# Mutating a minibinder against a nucleoside phosphorylase domain protein

The target is a nucleoside phosphorylase domain-containing protein from Alphaproteobacteria, possibly one domain of a larger chain.

Target sequence: MTLLESRRRETVVSAPGPILVVTGMKREAACVAGEGVIALCSGANVAKLRADLDRLQEQRFSAVVSFGLAGALDHSLRPGDLLIADTVVFGHHRHQTHERLSEALAEGVAAKRCRAVSGAIVGVDHPAMDRRAKAHLRDSARARAVDMESHLAADFARDRGIPFAVVRAISDPAHRALPPLAAKALTPAGDICKKTVARELVRAPRQMGGLILAGLDSRAAFRSLGRCGPLLGPLLGLVLADL

The starting design is a 94-residue minibinder: MEEMVELNDKQLLKILAIDIRKYVDWEGLTYKEIEEEGDKLGKAVGIKEGDKFEISKKDLKFIIFSIKKIVKAFPEKYDEKFYKFLDELEKLAN

The two are predicted to dock like this:
């Protein structure tokens, strides 16, 4: 094989790498499934997500997107709003998202008649369970929303020089605490284990009302994710080709 | 201190079915559907006919409030027997 043939072969096969989409659960990942997308599901387990990302250190990606649900810290956010974050906060670190990707996403979200909002999102290693914890996070991080994946996705992208964006649908509003059960319901694969949920609710029935409300909030958020998730591959592919 | 009320197995299982439906993306439940899903979940976790469950009136009122918010969001999806079930729960909470 000549040097010219080797170079031709690389040029012909050189397509942009897939987009890595970091989610918390399979239902979120299903909203973005398609060609050119590889989705991870954390199962609300930060250690698992770190391990999964470490296994992907050698793989090429054209972009990293944090996608899924987030809890509101800002009282102006409503269930179903789509946060296209400009900043991810973790501890004392603030990580900027890619401006052109975020702009394109905000426009695509608006074109789908979803409410796009901007601002900072804070990543945490443990769920923000009550109103007081949420108020503290809002003030200390100066963030509008919270999730458990964005800080890890941001670090992965930053360490590798990959464009990074955040698309998170608001599920629980700032004034409402999530029941402790919400984090226990996820398997490592990111599925909801109905038997686990049922068992825990029988043991502590007081969680039932809060979980019902969290379910209603999450329906609005999943509707927004479903409308906008299919945009990620095509829209970001076009923007990334111009970079 | 805390006022307690008692739920029977059927009442608990219906509330459980309503609660879990959101993880399977259901639009809404008829009374028949909550009974069927509740029975399946009860078998899965070992709840038997005649089992009793204590809950505070405060917590039951919050459960009722939460169910009512779902019903208000999708009123056309719920049948007359479902509303009668809500009335039953309200009587227990008062």
């Amino acid at each position: 094989m000549t040097l010219l043939e080797s170079r031709r072969r690389e040029t012909v096969v050189s397509a942009p790498g897939p987009i890595l989409v970091v989610t918390g659960m399979k239902r979120e990942a299903a909203c973005v499934a398609g060609e050119g997308v590889i989705a991870l599901c954390s199962g609300a387990n930060v250690a698992k997500l770190r391990a999964d990302l470490d296994r992907l250190q050698e793989q090429r990606f054209s972009a990293v997107v944090s996608f899924g649900l987030a809890g509101a810290l800002d009282h102006s956010l409503r269930p179903g709003d789509l946060l296209i974050a400009d900043t991810v906060v973790f501890g004392h670190h603030r990580h900027q998202t890619h401006e052109r990707l975020s702009e394109a996403l905000a426009e695509g979200v608006a074109a789908k008649r979803c409410r796009a909002v901007s601002g900072a999102i804070v990543g945490v290693d443990h769920p923000a369970m009550d109103r007081r914890a949420k108020a503290h996070l809002r003030d200390s991080a100066r963030a509008r929303a919270v999730d458990m994946e964005s800080h890890l996705a941001a670090d992965f992208a930053r360490d590798r020089g990959i464009p990074f964006a955040v698309v998170r649908a608001i599920s629980d509003p700032a004034h409402r605490a999530l029941p402790p059960l919400a984090a226990k319901a996820l398997t490592p694969a990111g599925d909801i284990c109905k038997k686990t949920v049922a068992r825990e609710l029988v043991r502590a029935p007081r969680q039932m009302g809060g979980l019902i409300l969290a379910g209603l909030d999450s329906r609005a958020a999943f509707r927004s994710l479903g409308r906008c998730g299919p945009l990620l591959g095509p829209l970001l592919g076009l923007v990334l080709a111009d970079l | 201190m805390e006022e307690m009320v008692e739920l029977n197995d059927k009442q608990l299982l219906k509330i459980l079915a309503i609660d879990i439906r959101k993880y399977v993306d259901w639009e809404g439940l008829t009374y028949k559907e909550i009974e069927e899903e509740g029975d399946k979940l009860g078998k899965a976790v070992g709840i038997k006919e005649g089992d009793k469950f204590e809950i505070s009136k405060k917590d039951l009122k919050f459960i009722i409030f939460s169910i009512k918010k779902i019903v208000k969001a999708f009123p056309e999806k719920y049948d007359e027997k479902f509303y009668k079930f809500l009335d039953e729960l309200e009587k227990l909470a008062n």

The site is mostly helical. Target residues V197, A198, L201, V202, M208, L211, I212, L213 and L216 form a hydrophobic surface, G209 leaves the backbone accessible, and R27, K194, R199, R206 and R219 add positive charge. The binder meets this site mainly with its first and third helices.

All structures and binding outcomes here are computed, not measured. Each variant is made from the working design, the best so far. Mutations are always in the binder, while R27 and all residues numbered above 94 belong to the target.

## R to N at position 21

Judged against the starting design, this variant's predicted hold on the target is far firmer. In the binder's first helix, R21 sits near the target's R219, putting like charges together. Neutral N21 makes no lasting target contact, so the benefit probably comes from relieving repulsion. Nearby, binder W26 trades its backbone hydrogen bond to R219 for a bond to the backbone of G215, and settles against R27. This variant becomes the working design.

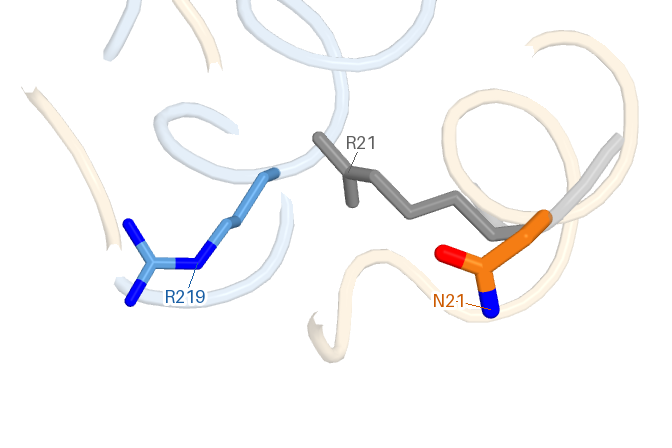
R to N at position 21, with the old side chain in gray, the new one in orange and target R219 in blue. Dashes in these pictures mark polar contacts in a single prediction; the text goes by what most predictions agree on, which may be fewer bonds.

## F to K at position 53

As a result of F to K at position 53, predicted affinity drops. F53, on the binder's second strand, only grazes target V202. Lysine hydrogen-bonds to that residue's backbone and rests against P205, but elsewhere binder L12 loses M208 and Y23 loses A185. Those losses, or the cost of placing a charge beside a hydrophobic surface, may outweigh the new bond. F53 stays.

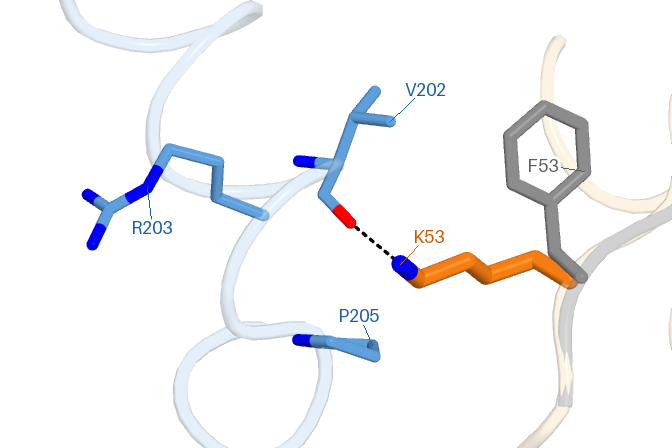
F to K at position 53, with target V202, R203 and P205.

## S to Y at position 66

The call for S to Y at position 66 is that predicted binding is sharply down. S66, in the third helix, hydrogen-bonds to the backbone of target G209 and fits against I212 and L213. The tyrosine variant cannot be placed reliably on the target, so its contacts are unknown. A likely explanation is that the ring has no room where the helices approach so closely. S66 stays.

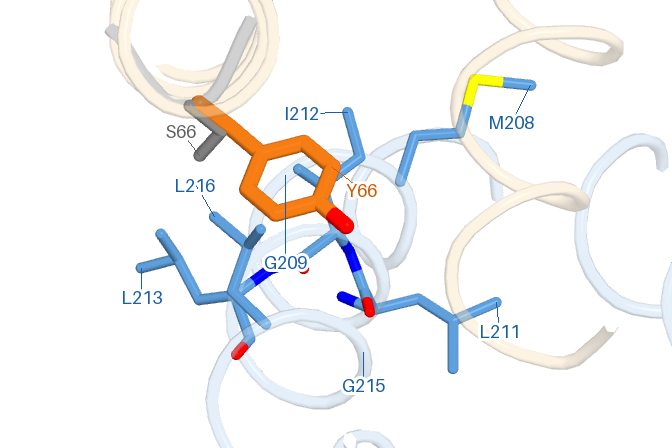
S to Y at position 66, overlaid on the earlier design's pose, with target G209, I212 and L213.

## D to T at position 19 and K to I at position 22

Compared with the working design, this variant has a firmer modelled hold. Like the aspartate it replaces, T19 lies against target L201, M208, L211 and I212, though it gives up a hydrogen bond to the I212 backbone. K22 only skims the target, whereas I22 packs against I212 and L216. Removing charges from a hydrophobic patch plausibly helps, but neither mutation can be credited alone. Both are carried forward.

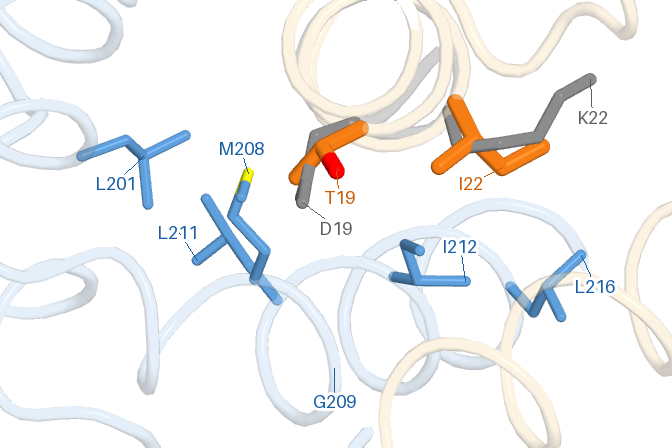
D to T at position 19 and K to I at position 22, with target L201, M208, L211, I212 and L216.

## I to M at position 70 and A to I at position 73

With these third-helix mutations, predicted affinity is neither gained nor lost. Position 70 shifts from target I212 to L216, and I73 leans on L216, which alanine hardly reaches. The pair seems to redistribute hydrophobic contact without improving it, and is not kept.

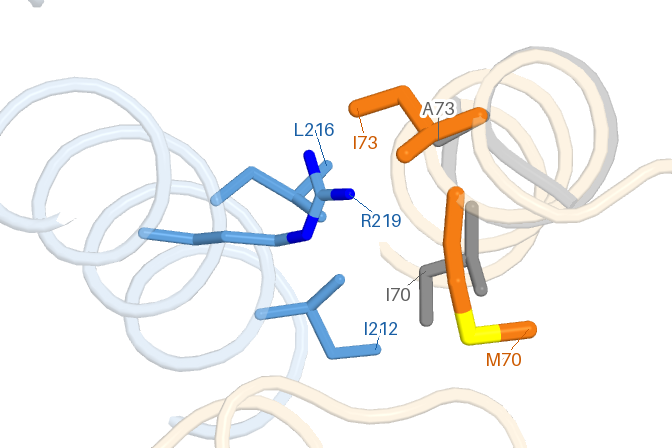
I to M at position 70 and A to I at position 73, with target I212, L216 and R219.

## L to F at position 41

For L to F at position 41, computed binding is flat. L41, in the second helix, just brushes target A198, while the larger ring rests on both A198 and K194. This added contact brings no evident benefit, so L41 remains.

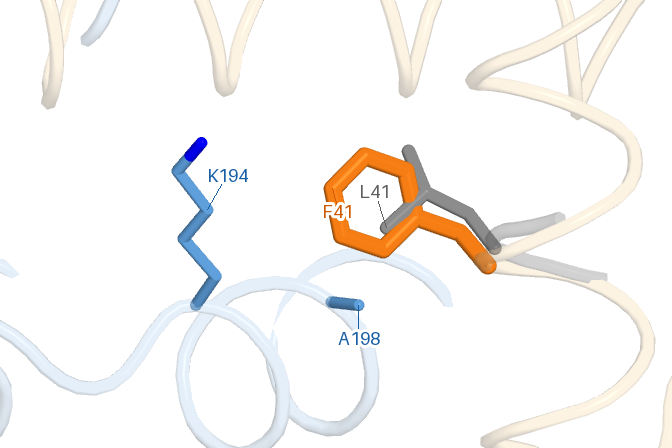
L to F at position 41, with target K194 and A198.

## S to T at position 66

Against the working design, this variant's predicted hold is neither firmer nor looser. T66 keeps serine's packing against target G209, I212 and L213 but loses the hydrogen bond to the G209 backbone. Together with the tyrosine result, this suggests that small size matters more here than the bond does. The working design keeps serine.

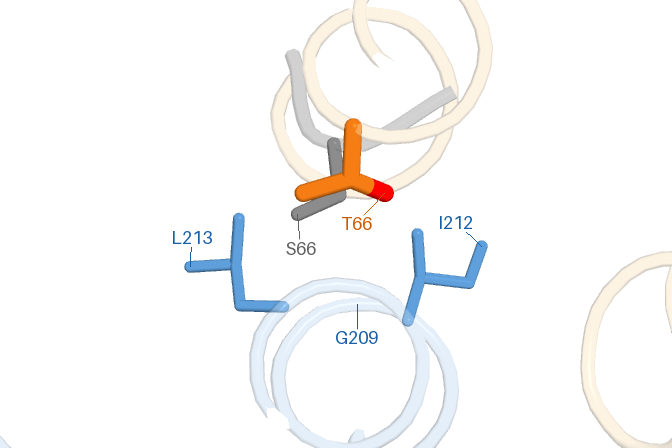
S to T at position 66, with target G209, I212 and L213.

## I to A at position 15 and I to F at position 18

These first-helix mutations leave expected affinity about where it was. A15 still touches target M208 despite its smaller size, and F18 reaches I212 from a position that had no stable contact. Both may be neutral, or a loss at one may offset a gain at the other. Neither is adopted.

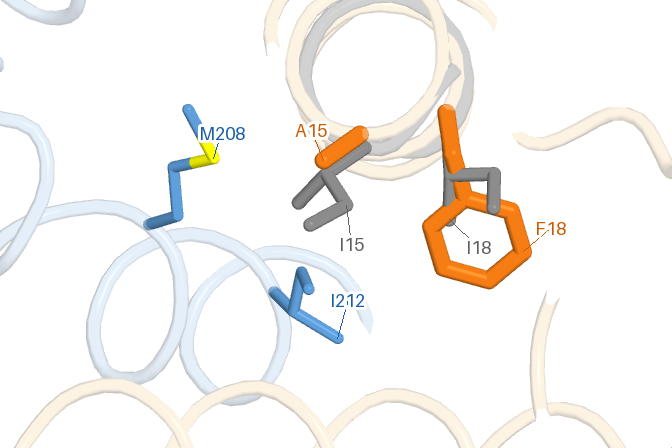
I to A at position 15 and I to F at position 18, with target M208 and I212.

## Y to F at position 23 and F to L at position 62

The prediction for this pair is that binding stays level. F23 retains tyrosine's contacts with target I192 and L211 and exchanges A214 for A185, which suggests that the hydroxyl is dispensable. In the third helix, L62 keeps G209 but gives up G210 and L213. The working design is unchanged.

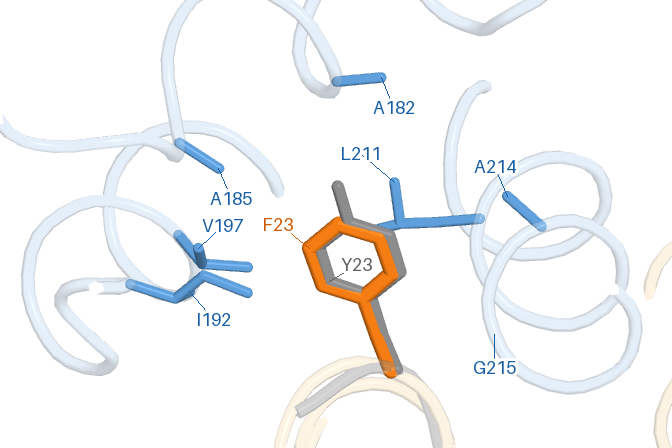
Y to F at position 23, with target A185, I192, L211 and A214.

## I to V at position 22 and A to Q at position 73

This variant is modelled to hold the target about as firmly as the working design. V22 remains on target L216 and exchanges I212 for G215. Q73 forms a hydrogen bond to R219, which alanine scarcely touches. Such a bond competes with water and may be worth little. Neither mutation is kept.

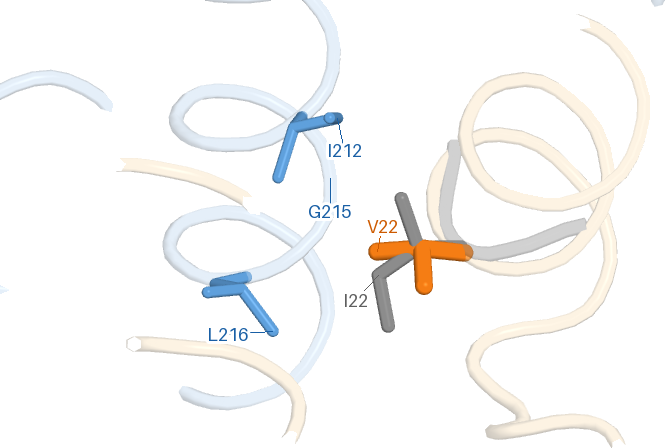
I to V at position 22, with target I212, G215 and L216.

## I to L at position 15, I to T at position 20 and W to G at position 26

As a result of these mutations, predicted affinity rises. L15 keeps the contact with target M208, while T20 stays on K194 and V197 but leaves A198 and L201. In the loop, glycine gives up tryptophan's packing against R27, S218, R219 and F222. Meanwhile, binder L16 gains V202 and M208, and E37 forms a salt bridge with K194.

Trimming bulk may let the first helix seat better, although the contacts do not show which mutation is responsible. All three enter the working design.

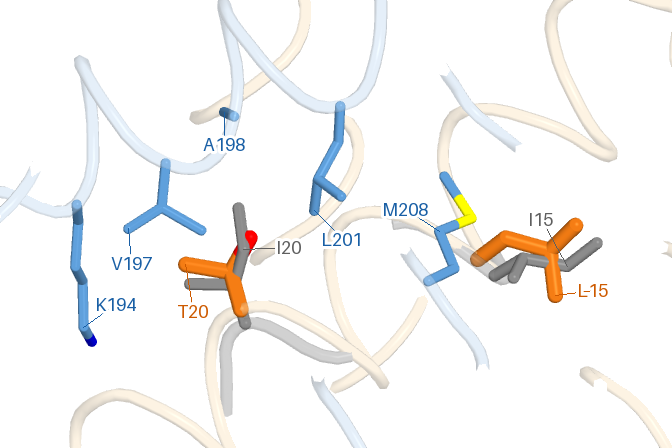
I to T at position 20 and I to L at position 15, with target K194, V197, A198, L201 and M208.

## T to W at position 20, V to Q at position 24 and L to D at position 41

Here the computed call is that binding is down. W20 adds target I192 to threonine's contacts, but Q24 largely loses valine's packing against I192 and K194. D41 trades a hydrophobic contact with A198 for a salt bridge to K194, while binder D25 loses its own bridge to that lysine. Binder I22 and Y23 also lose L216 and A214 respectively, perhaps because the first helix is displaced. The variant is set aside.

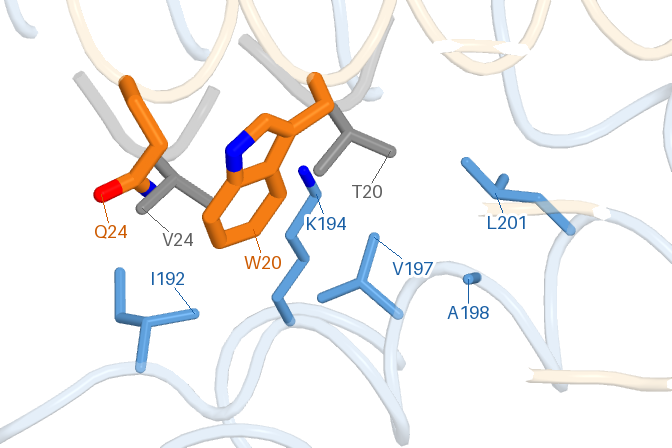
T to W at position 20 and V to Q at position 24, with target I192, K194 and V197.

## T to W at position 20, V to E at position 24 and F to T at position 62

Judged against the working design, the predicted hold is far looser. W20 again reaches target I192, but E24 leaves I192 and K194, and T62 loses phenylalanine's contacts with G209, G210 and L213. Binder I22 and Y23 lose the same partners as in the previous variant, hinting that the shared tryptophan disturbs the helix. Weakening both contact helices at once could explain the large drop. Nothing is carried forward.

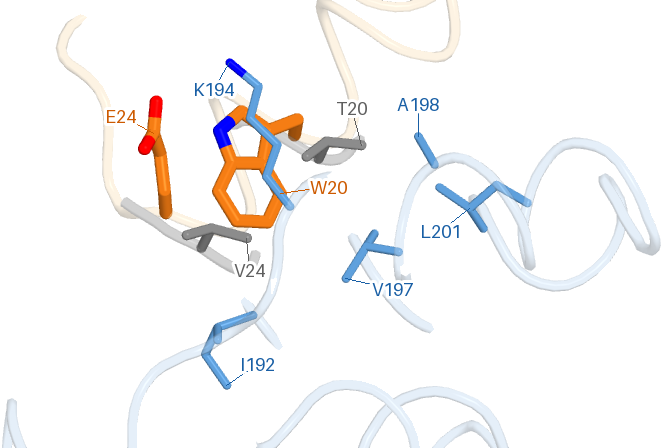
T to W at position 20 and V to E at position 24, with target I192, K194 and V197.

## V to F at position 24, D to G at position 25 and S to M at position 66

With these mutations, modelled affinity falls. F24 adds target V197 to valine's contacts, but binder T20 loses both V197 and K194. G25 removes a salt bridge to K194 and may destabilize the helix. M66 keeps serine's packing partners without its hydrogen bond, and adds bulk at an apparently tight spot. Any of these could contribute, and none is kept.

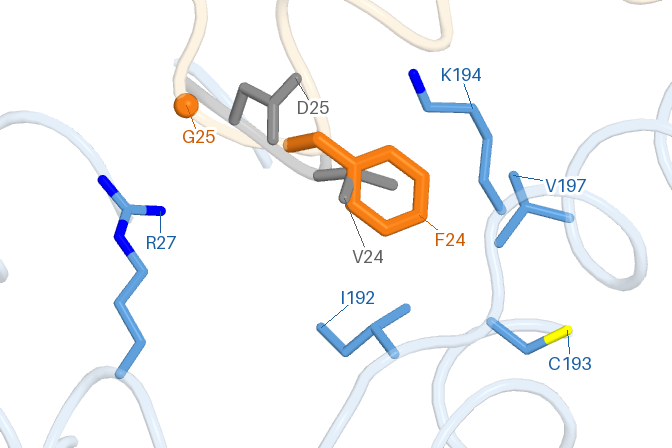
V to F at position 24 and D to G at position 25, with target R27, I192, K194 and V197.

## V to E at position 24 and I to V at position 63

The call for this pair is that predicted binding is flat. This time E24 preserves valine's packing against target I192 and K194. It also forms a salt bridge to K194 as binder D25 loses one, so one acid appears to stand in for another. V63 touches M208 just as isoleucine does. Glutamate alone is therefore unlikely to explain the earlier large drop. The working design stays as it is.

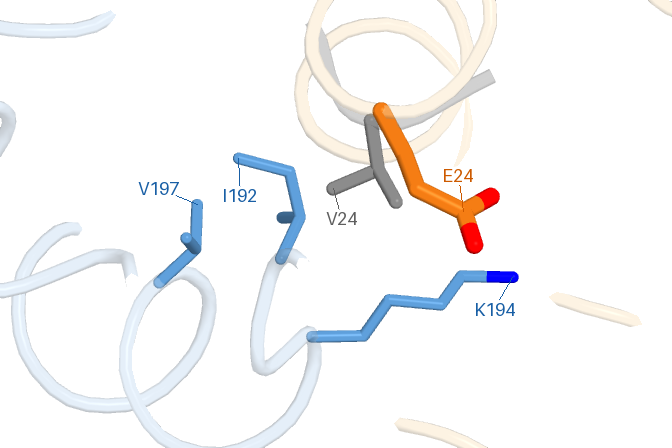
V to E at position 24, with target I192, K194 and V197.

## Y to I at position 23

Relative to the working design, this variant's expected hold is looser. Y23 spans target I192, L211 and A214, whereas I23 reaches only L211, and binder T19 loses its own contact with L211. Since phenylalanine is tolerated in an earlier pair, the position seems to need the reach of an aromatic ring as well as hydrophobicity. Y23 stays.

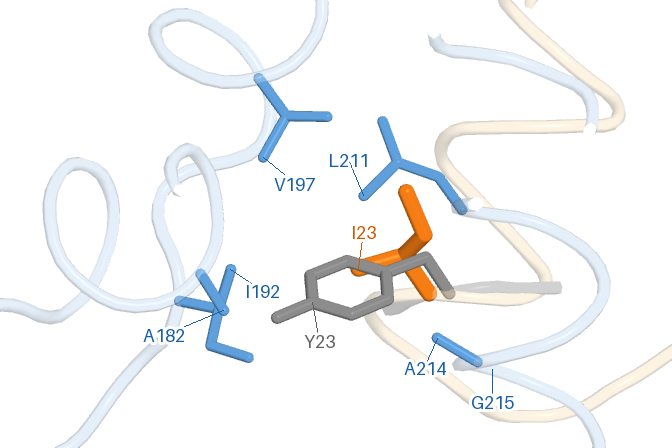
Y to I at position 23, with target I192, L211 and A214.

## L to I at position 16, D to E at position 25 and F to K at position 62

After these mutations, computed affinity is neither gained nor lost. I16 keeps target A198 but loses L201, V202 and M208. E25 preserves the salt bridge to K194 and also packs against it. K62 merely grazes G209, giving up phenylalanine's broader contact. The contacts do not explain why so much lost packing is tolerated. The variant is not adopted.

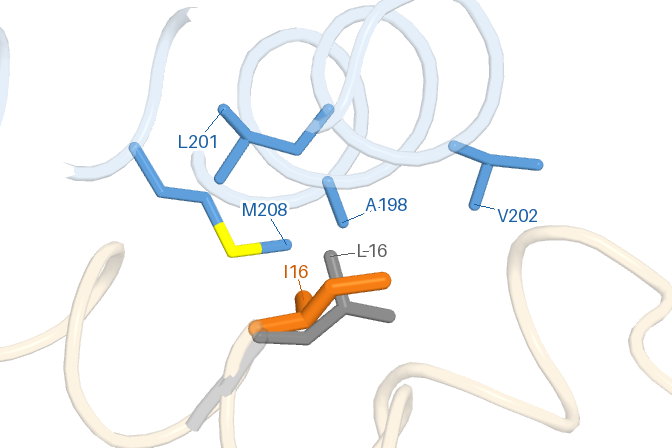
L to I at position 16, with target A198, L201, V202 and M208.

## The final design

The best design overall carries I to L at position 15, D to T at 19, I to T at 20, R to N at 21, K to I at 22 and W to G at 26. It is predicted to bind far better than the start, with a confidently modelled interface.

Final sequence: MEEMVELNDKQLLKLLAITTNIYVDGEGLTYKEIEEEGDKLGKAVGIKEGDKFEISKKDLKFIIFSIKKIVKAFPEKYDEKFYKFLDELEKLAN

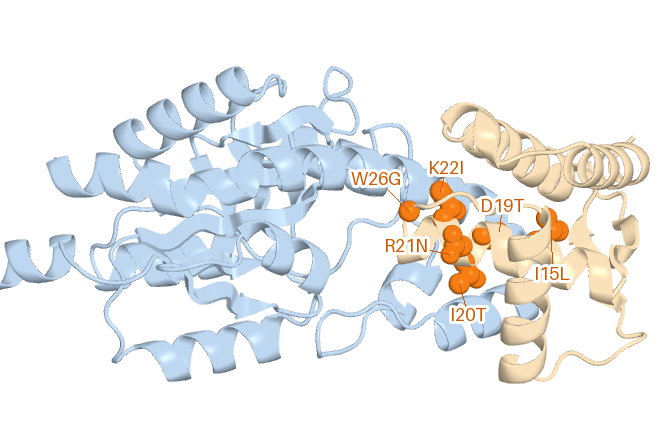
The final complex, with the target in pale blue, the binder in pale orange and side chains that differ from the start as orange spheres.

## What this target wants from a binder

The predictions favor a first helix that presents uncharged side chains to the target's hydrophobic surface. Binder L15, L16, T19 and I22 together cover target L201, M208, L211, I212 and L216, while an aromatic ring at position 23 spans I192 and L211. Near the target's positive charges, the favored pattern is a neutral residue at position 21 and acids, such as binder D25 and E37, within reach of K194.

On the third helix, the predictions favor a small residue, serine or threonine, at position 66 against target G209, flanked by hydrophobic residues at 63 and 70. Position 62 appears more permissive, since variants with leucine or lysine there hold level.

The predictions argue against arginine at 21, isoleucine at 23, lysine at 53 and tyrosine at 66. They also lean toward compact residues at 20 and 26, although that evidence comes only from combined mutations. Across this series, predicted binding improves in variants that remove poorly placed charge or trim bulk, while an extra contact alone is no assurance of a gain.